# Questions on a minibinder for a streptococcal Cro/CI family regulator

The target is a Cro/CI family transcriptional regulator from Streptococcus, or possibly one domain of it.

Target sequence: MYIRVKNLREDSDYNQSQIAQYLNCSQSTYSRIESGIQDIPTQFLKKLAKLYGVTTDFLLEMDKE

Starting binder: MKRYRVRVREGANPRPRSLIFEDERGRRAHVVFFREPGSSEWERIRVPVSPEILTPEELEALLSDPDVRRVLEEGGVLEIAQ

Every structure and binding outcome here comes from computation, with no experimental measurement behind it.

## Mutant 1

Problem: What does H30R+F34R+I45V do to the starting binder?

Solution: Predicted binding is weaker, so the start remains the current lead. There, binder His30 hydrogen-bonds from strand 3 to target Ser12, Asp13 and Tyr14, Phe34 rests on target Lys50, and loop residue Ile45 covers target Tyr22, Lys50 and Leu51. The mutant has no reliable docked arrangement, and no swap can be blamed individually.

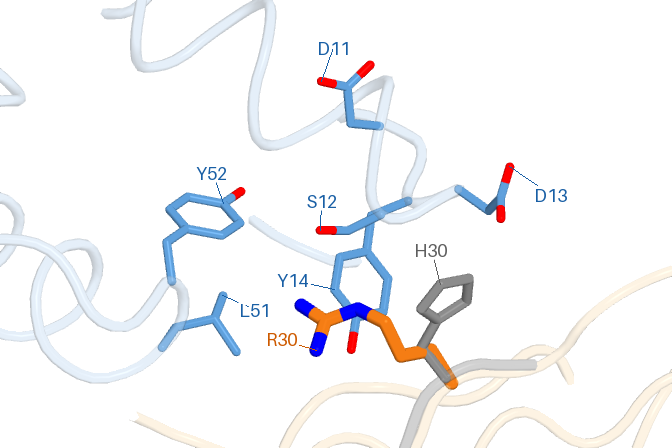
H30R laid onto the lead's pose near target Ser12, Asp13 and Tyr14, with the old side chain gray, the new one orange and target residues blue. Dashes in these pictures mark polar contacts in a single prediction; some don't hold up in repeat predictions, and the text doesn't count them.

## Mutant 2

Problem: How does P16T+H30S+R46P fare?

Solution: The predicted effect is about neutral, and the lead stays. Binder Ser30 keeps the hydrogen bond to target Ser12's backbone but loses target Asp13, while binder Val32 gains contact with target Tyr14, perhaps compensating. Binder Thr16 only grazes target Gly53, where Pro16 packed, and position 46 remains peripheral.

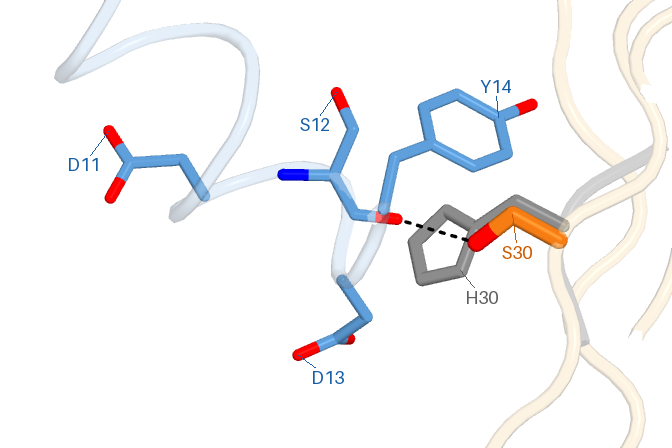
H30S beside target Ser12, Asp13 and Tyr14.

## Mutant 3

Problem: What should we expect from R28D+F34Y+I45Q?

Solution: It underperforms in silico and cannot be placed with confidence. In the lead, binder Arg28 forms a salt bridge with target Asp13, which an aspartate would probably repel. Binder Gln45 also brings a polar amide to a largely hydrophobic patch. Either could matter, but the swaps are not separated.

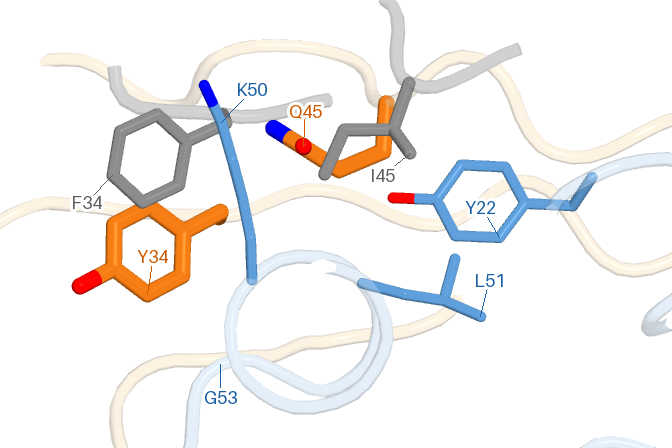
I45Q and F34Y with target Tyr22, Lys50 and Leu51.

## Mutant 4

Problem: Does R9S+N13L+I45Q help or hurt?

Solution: The predicted effect is negative, with no dependable model of the complex. Binder Arg9 only brushes target Asp11 and Ser12 in the lead, as Asn13 does target Gly53. That makes the loss of the binder's well-packed Ile45 a natural suspect, although lightly touching residues can matter too.

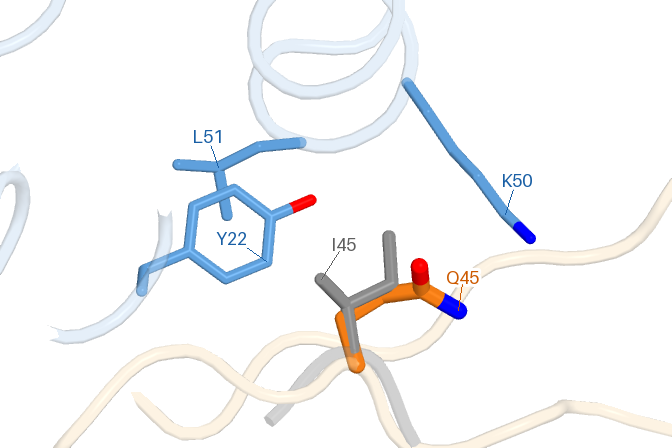
I45Q overlaid on the lead's pose, by target Tyr22, Lys50 and Leu51.

## Mutant 5

Problem: What follows from P16A alone, in the binder's second strand?

Solution: Predicted binding weakens. Binder Pro16 lies against target Gly53, whereas the alanine mutant finds no convincing placement. In this sequence, proline's packing or its backbone restraint may help hold the interface together.

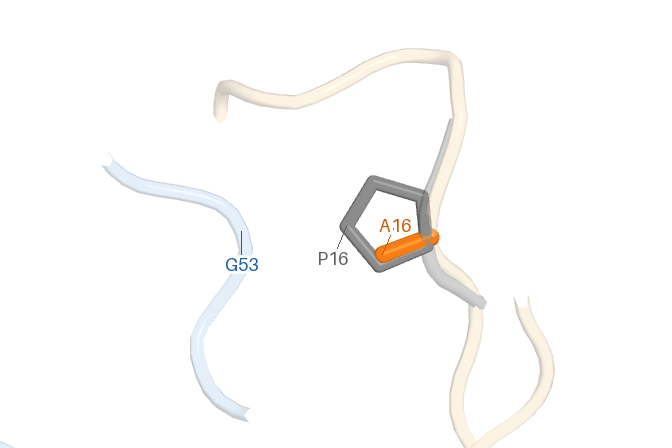
P16A superimposed on the lead's pose next to target Gly53.

## Mutant 6

Problem: And R9H alone, in the first strand?

Solution: This mutant underperforms in silico, and its docking is uncertain. Binder Arg9 hardly reaches target Asp11 and Ser12, so the contacts do not explain the result. Longer-range attraction to the acidic target residue is one possibility.

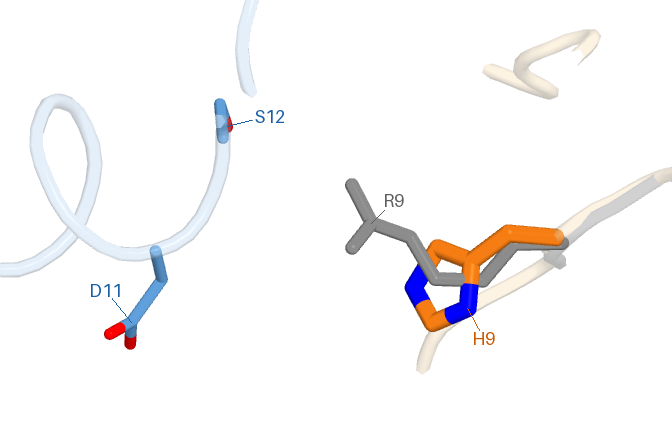
R9H laid onto the lead's pose near target Asp11 and Ser12.

## Mutant 7

Problem: How does the binder respond to the loop swaps V47G+P48Q?

Solution: The predicted effect is negative, and no trustworthy complex emerges. In the lead, binder Val47 nestles among target Tyr14, Gln18, Tyr22 and Leu51, while Pro48 meets target Gln21 and hydrogen-bonds through its backbone to target Gln18. Removing a hydrophobic side chain and a rigid ring together probably loosens this loop.

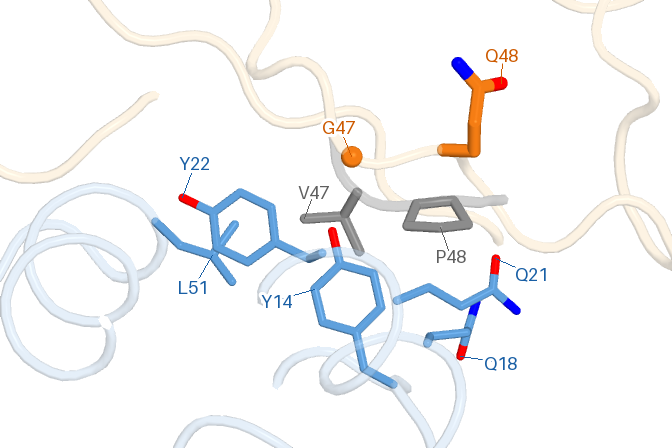
V47G and P48Q overlaid on the lead's pose, with target Tyr14, Gln18, Gln21, Tyr22 and Leu51.

## Mutant 8

Problem: Where does S18R+V32P rank?

Solution: It outperforms the start in silico and becomes the current lead. Binder Ser18, on strand 2, has no steady partner, but the longer Arg18 hydrogen-bonds to target Ser12 and the backbone of target Leu51. Binder Pro32 sits against that leucine just as valine did, and Val47 loses contact with target Gln18. Arginine's reach is the likelier benefit, though the pair shares the credit.

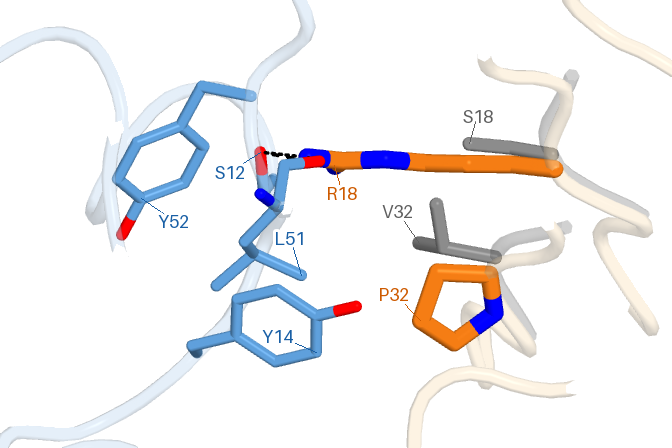
S18R and V32P with target Ser12, Tyr14, Leu51 and Tyr52.

## Mutant 9

Problem: What does P16N do to this lead?

Solution: Predicted binding is far stronger, and the swap is carried forward. Binder Asn16 preserves the packing against target Gly53 and adds a hydrogen bond to the backbone of target Lys50. An amide plausibly suits this spot because backbone carbonyls near a helix end often lack partners. The model also picks up a backbone hydrogen bond from binder His30 to target Tyr14, as seen in the start.

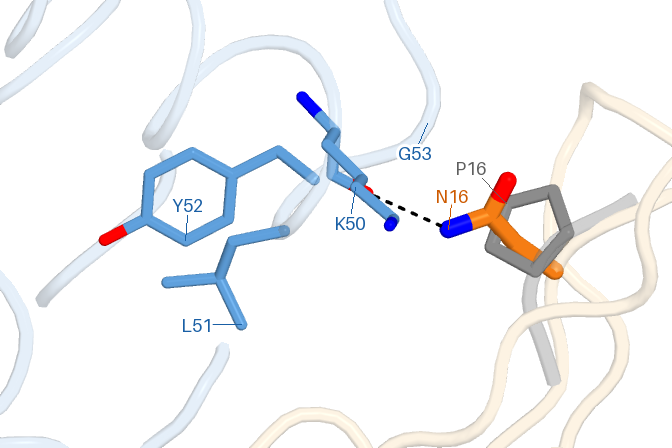
P16N beside target Lys50, Leu51, Tyr52 and Gly53.

## Mutant 10

Problem: With binder Asn16 in place, what comes of R18S+P32V?

Solution: The predicted effect is strongly negative. In the current lead, binder Arg18 hydrogen-bonds to target Ser12 and leans on target Tyr14; serine does neither. Either residue at binder position 32 contacts target Leu51. Binder Asn16 gains a hydrogen bond to that leucine's backbone, apparently too little to replace the reverted pair.

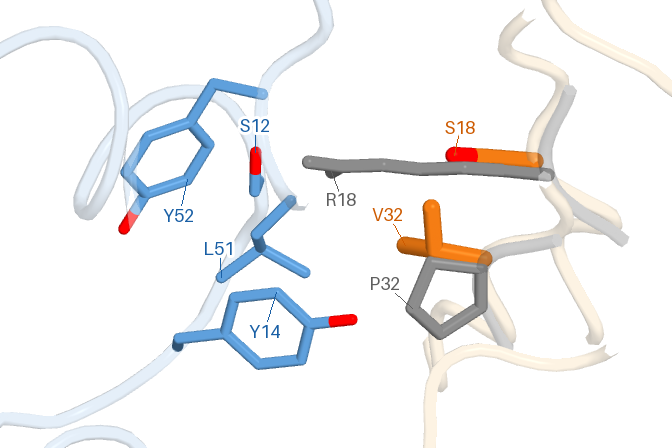
R18S and P32V near target Ser12, Tyr14 and Leu51.

## Mutant 11

Problem: Is N16V+F34Y a gain or a loss?

Solution: It underperforms the lead in silico. Binder Val16 still touches target Gly53, but its side chain cannot hydrogen-bond to the backbone of target Lys50. Binder Tyr34 covers that lysine as phenylalanine did. The missing bond is the visible difference, though the added hydroxyl may also carry a cost.

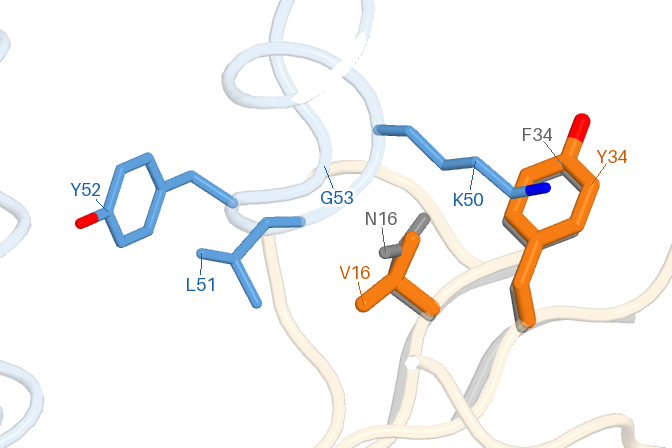
N16V and F34Y with target Lys50, Leu51 and Gly53.

## Mutant 12

Problem: What happens with P48H by itself?

Solution: Predicted binding is weaker. Binder His48 retains the backbone hydrogen bond to target Gln18 and the contact with target Gln21, but loses the packing that proline makes against Gln18 in this lead. Proline's ring probably contributes through fit, loop stiffness or both.

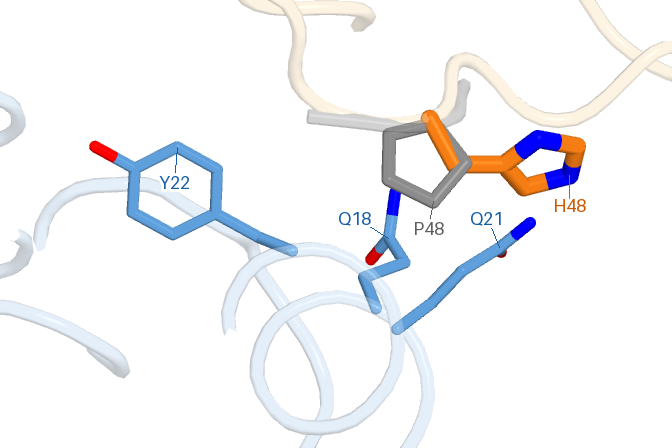
P48H beside target Gln18, Gln21 and Tyr22.

## Mutant 13

Problem: How does R18K+V47A+P48S compare with the current lead?

Solution: It underperforms badly in silico, without a credible binding mode. Lysine keeps the charge of binder Arg18 but lacks its broad hydrogen-bonding group. Meanwhile, binder Ala47 and Ser48 offer less hydrophobic surface to the region around target Gln18 and Tyr22. Separate parts of the interface may be suffering at once.

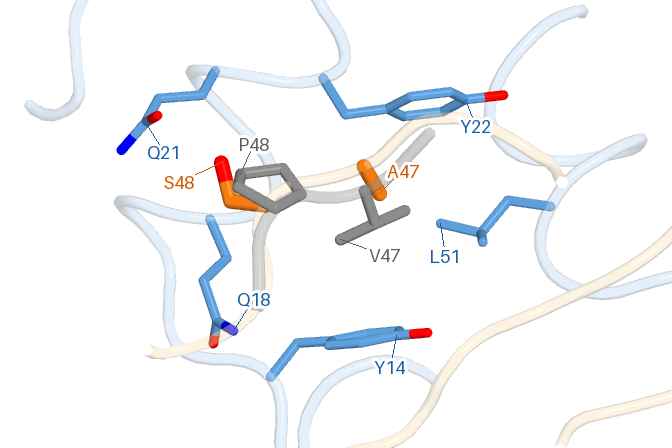
V47A and P48S superimposed on the lead's pose, near target Tyr14, Gln18, Gln21 and Tyr22.

## Mutant 14

Problem: What would you predict for R28E+F34R+P48Y?

Solution: Predicted binding is much weaker, and the model cannot settle on a complex. Binder Glu28 would put negative charge near target Asp13 in place of a salt bridge, and Arg34 would put positive charge near target Lys50. Repulsion is a reasonable inference, but the binder also loses Pro48, whose replacement by histidine is costly alone.

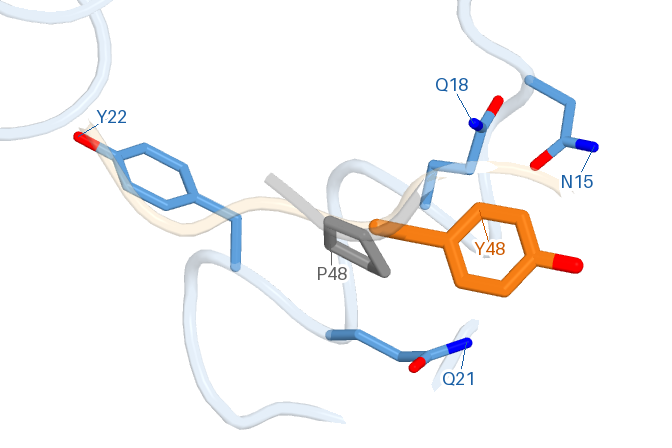
P48Y laid onto the lead's pose by target Asn15, Gln18, Gln21 and Tyr22.

## Mutant 15

Problem: Which way does N16A+V49L+S50R move the design?

Solution: The predicted effect is positive, making this the current lead. Binder Ala16 gives up the hydrogen bond to target Lys50, but Asn13 gains a backbone-to-backbone bond with target Gly53, and Arg18 regains its bond to target Leu51's backbone. In the loop, binder Arg50 packs against target Gln18, which Ser50 only skimmed, while position 49 stays marginal.

These gains may outweigh the lost bond. Alanine at binder position 16 is unfavorable in the starting sequence, so its effect probably depends on context, and no single swap earns the credit.

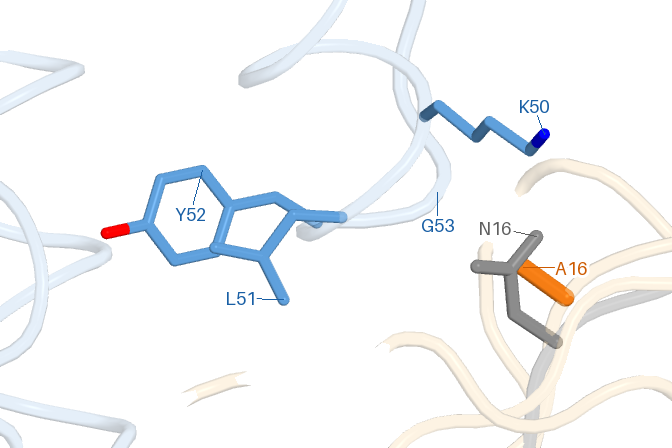
N16A with target Lys50, Leu51, Tyr52 and Gly53.

## Mutant 16

Problem: What does R18N+R50P bring?

Solution: Predicted binding becomes far weaker. Binder Asn18 scarcely reaches target Ser12 and Leu51, losing arginine's hydrogen bonds, and Pro50 largely lets go of target Gln18. Both replacements seem too short for the gaps they face, although their costs cannot be separated.

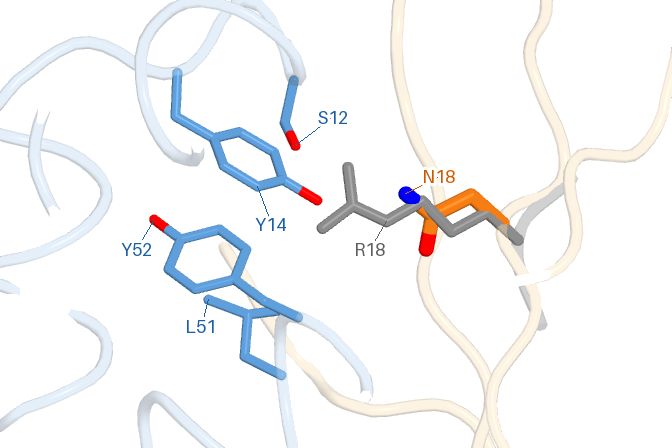
R18N near target Ser12, Tyr14 and Leu51.

## Mutant 17

Problem: How do the loop swaps E36L+W42Y+I45V turn out?

Solution: The mutant underperforms in silico. Binder Glu36 forms a salt bridge with target Lys50 in the lead, whereas Leu36 makes no lasting contact. Binder Val45 still covers target Tyr22, Lys50 and Leu51, position 42 stays off the interface, and Val47 picks up target Gln18. The lost charge pair is the most evident explanation, though it is not tested alone.

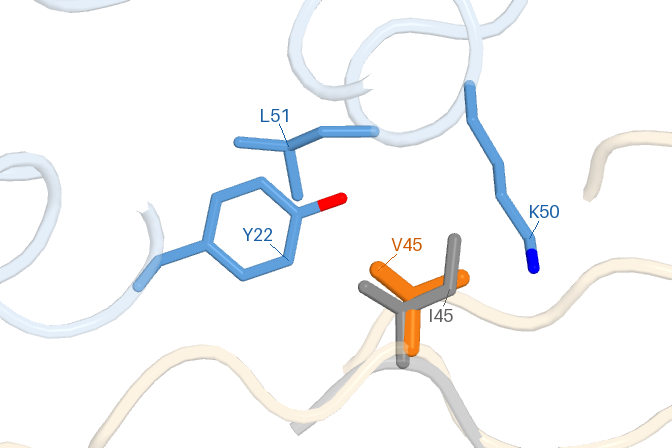
I45V against target Tyr22, Lys50 and Leu51.

## Mutant 18

Problem: What is the result of R18K+R28N+L49H?

Solution: The predicted effect is large and negative, leaving no reliable placement. Neutral Asn28 cannot reproduce the binder's salt bridge to target Asp13, and Lys18 may fail to span target Ser12 and Leu51 as arginine does. Binder Leu49 only grazes target Gln18, so the lost arginines are the likelier causes.

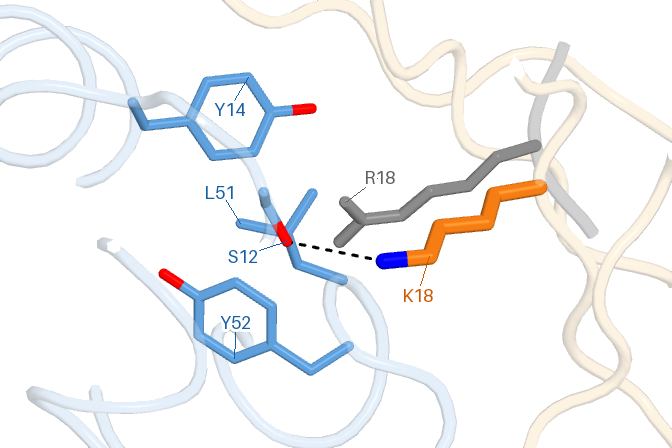
R18K beside target Ser12, Tyr14 and Leu51.

## Mutant 19

Problem: Where does R18N+R28A+P32F leave the binder?

Solution: Predicted binding is much weaker, the docking is unresolved, and the lead stands. The binder loses the arginines that engage target Ser12, Leu51 and Asp13. Bulky Phe32 might also crowd target Leu51 where proline fits, but that remains conjecture.

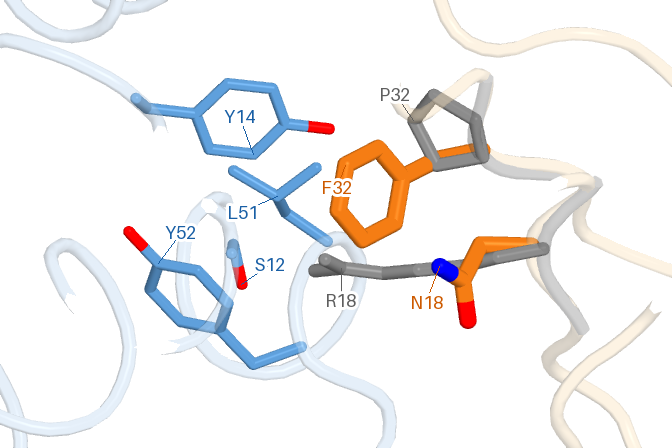
P32F and R18N overlaid on the lead's pose, with target Ser12, Tyr14, Leu51 and Tyr52.

## What does this target want from a binder?

The best design overall is mutant 15, which differs from the start by P16A+S18R+V32P+V49L+S50R. It far outperforms the start in silico, and its interface is predicted with confidence.

Final sequence: MKRYRVRVREGANPRARRLIFEDERGRRAHVPFFREPGSSEWERIRVPLRPEILTPEELEALLSDPDVRRVLEEGGVLEIAQ

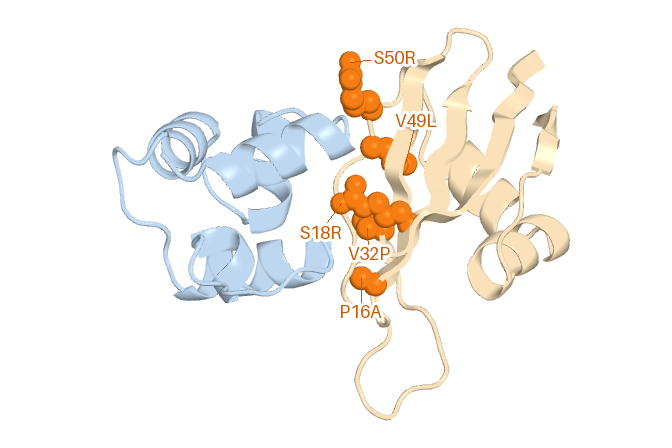
The whole final complex, with the target pale blue, the binder pale orange and side chains that differ from the start as orange spheres.

The predictions favor a hydrophobic center over target Tyr14, Tyr22, Leu51 and the side of Lys50. The binder supplies it with compact Pro32, aromatic Phe34 and branched Ile45 and Val47. Next to these, binder Pro48 bonds through its backbone to target Gln18 and is preferred over histidine.

Around that center, they favor long, charged side chains. Binder Arg18 links target Ser12 to the backbone of target Leu51, and every mutant that replaces it ranks far lower, always with other swaps alongside. Binder Arg28 pairs with target Asp13, Glu36 pairs with target Lys50, and Arg50 lies against target Gln18. Binder His30 hydrogen-bonds along target Ser12 to Tyr14, though serine is tolerated in one combination.

A hydrogen bond to the target backbone around Lys50 and Gly53 also appears welcome, whether from binder Asn16 or, in the final design, the backbone of Asn13.

The predictions disfavor combinations that shorten the interface arginines, remove salt bridges, set like charges together, or put polar or tiny residues at binder positions 45 and 47. They also caution against treating light contacts as free to change, since replacing binder Arg9 with histidine is enough to weaken the start's predicted binding.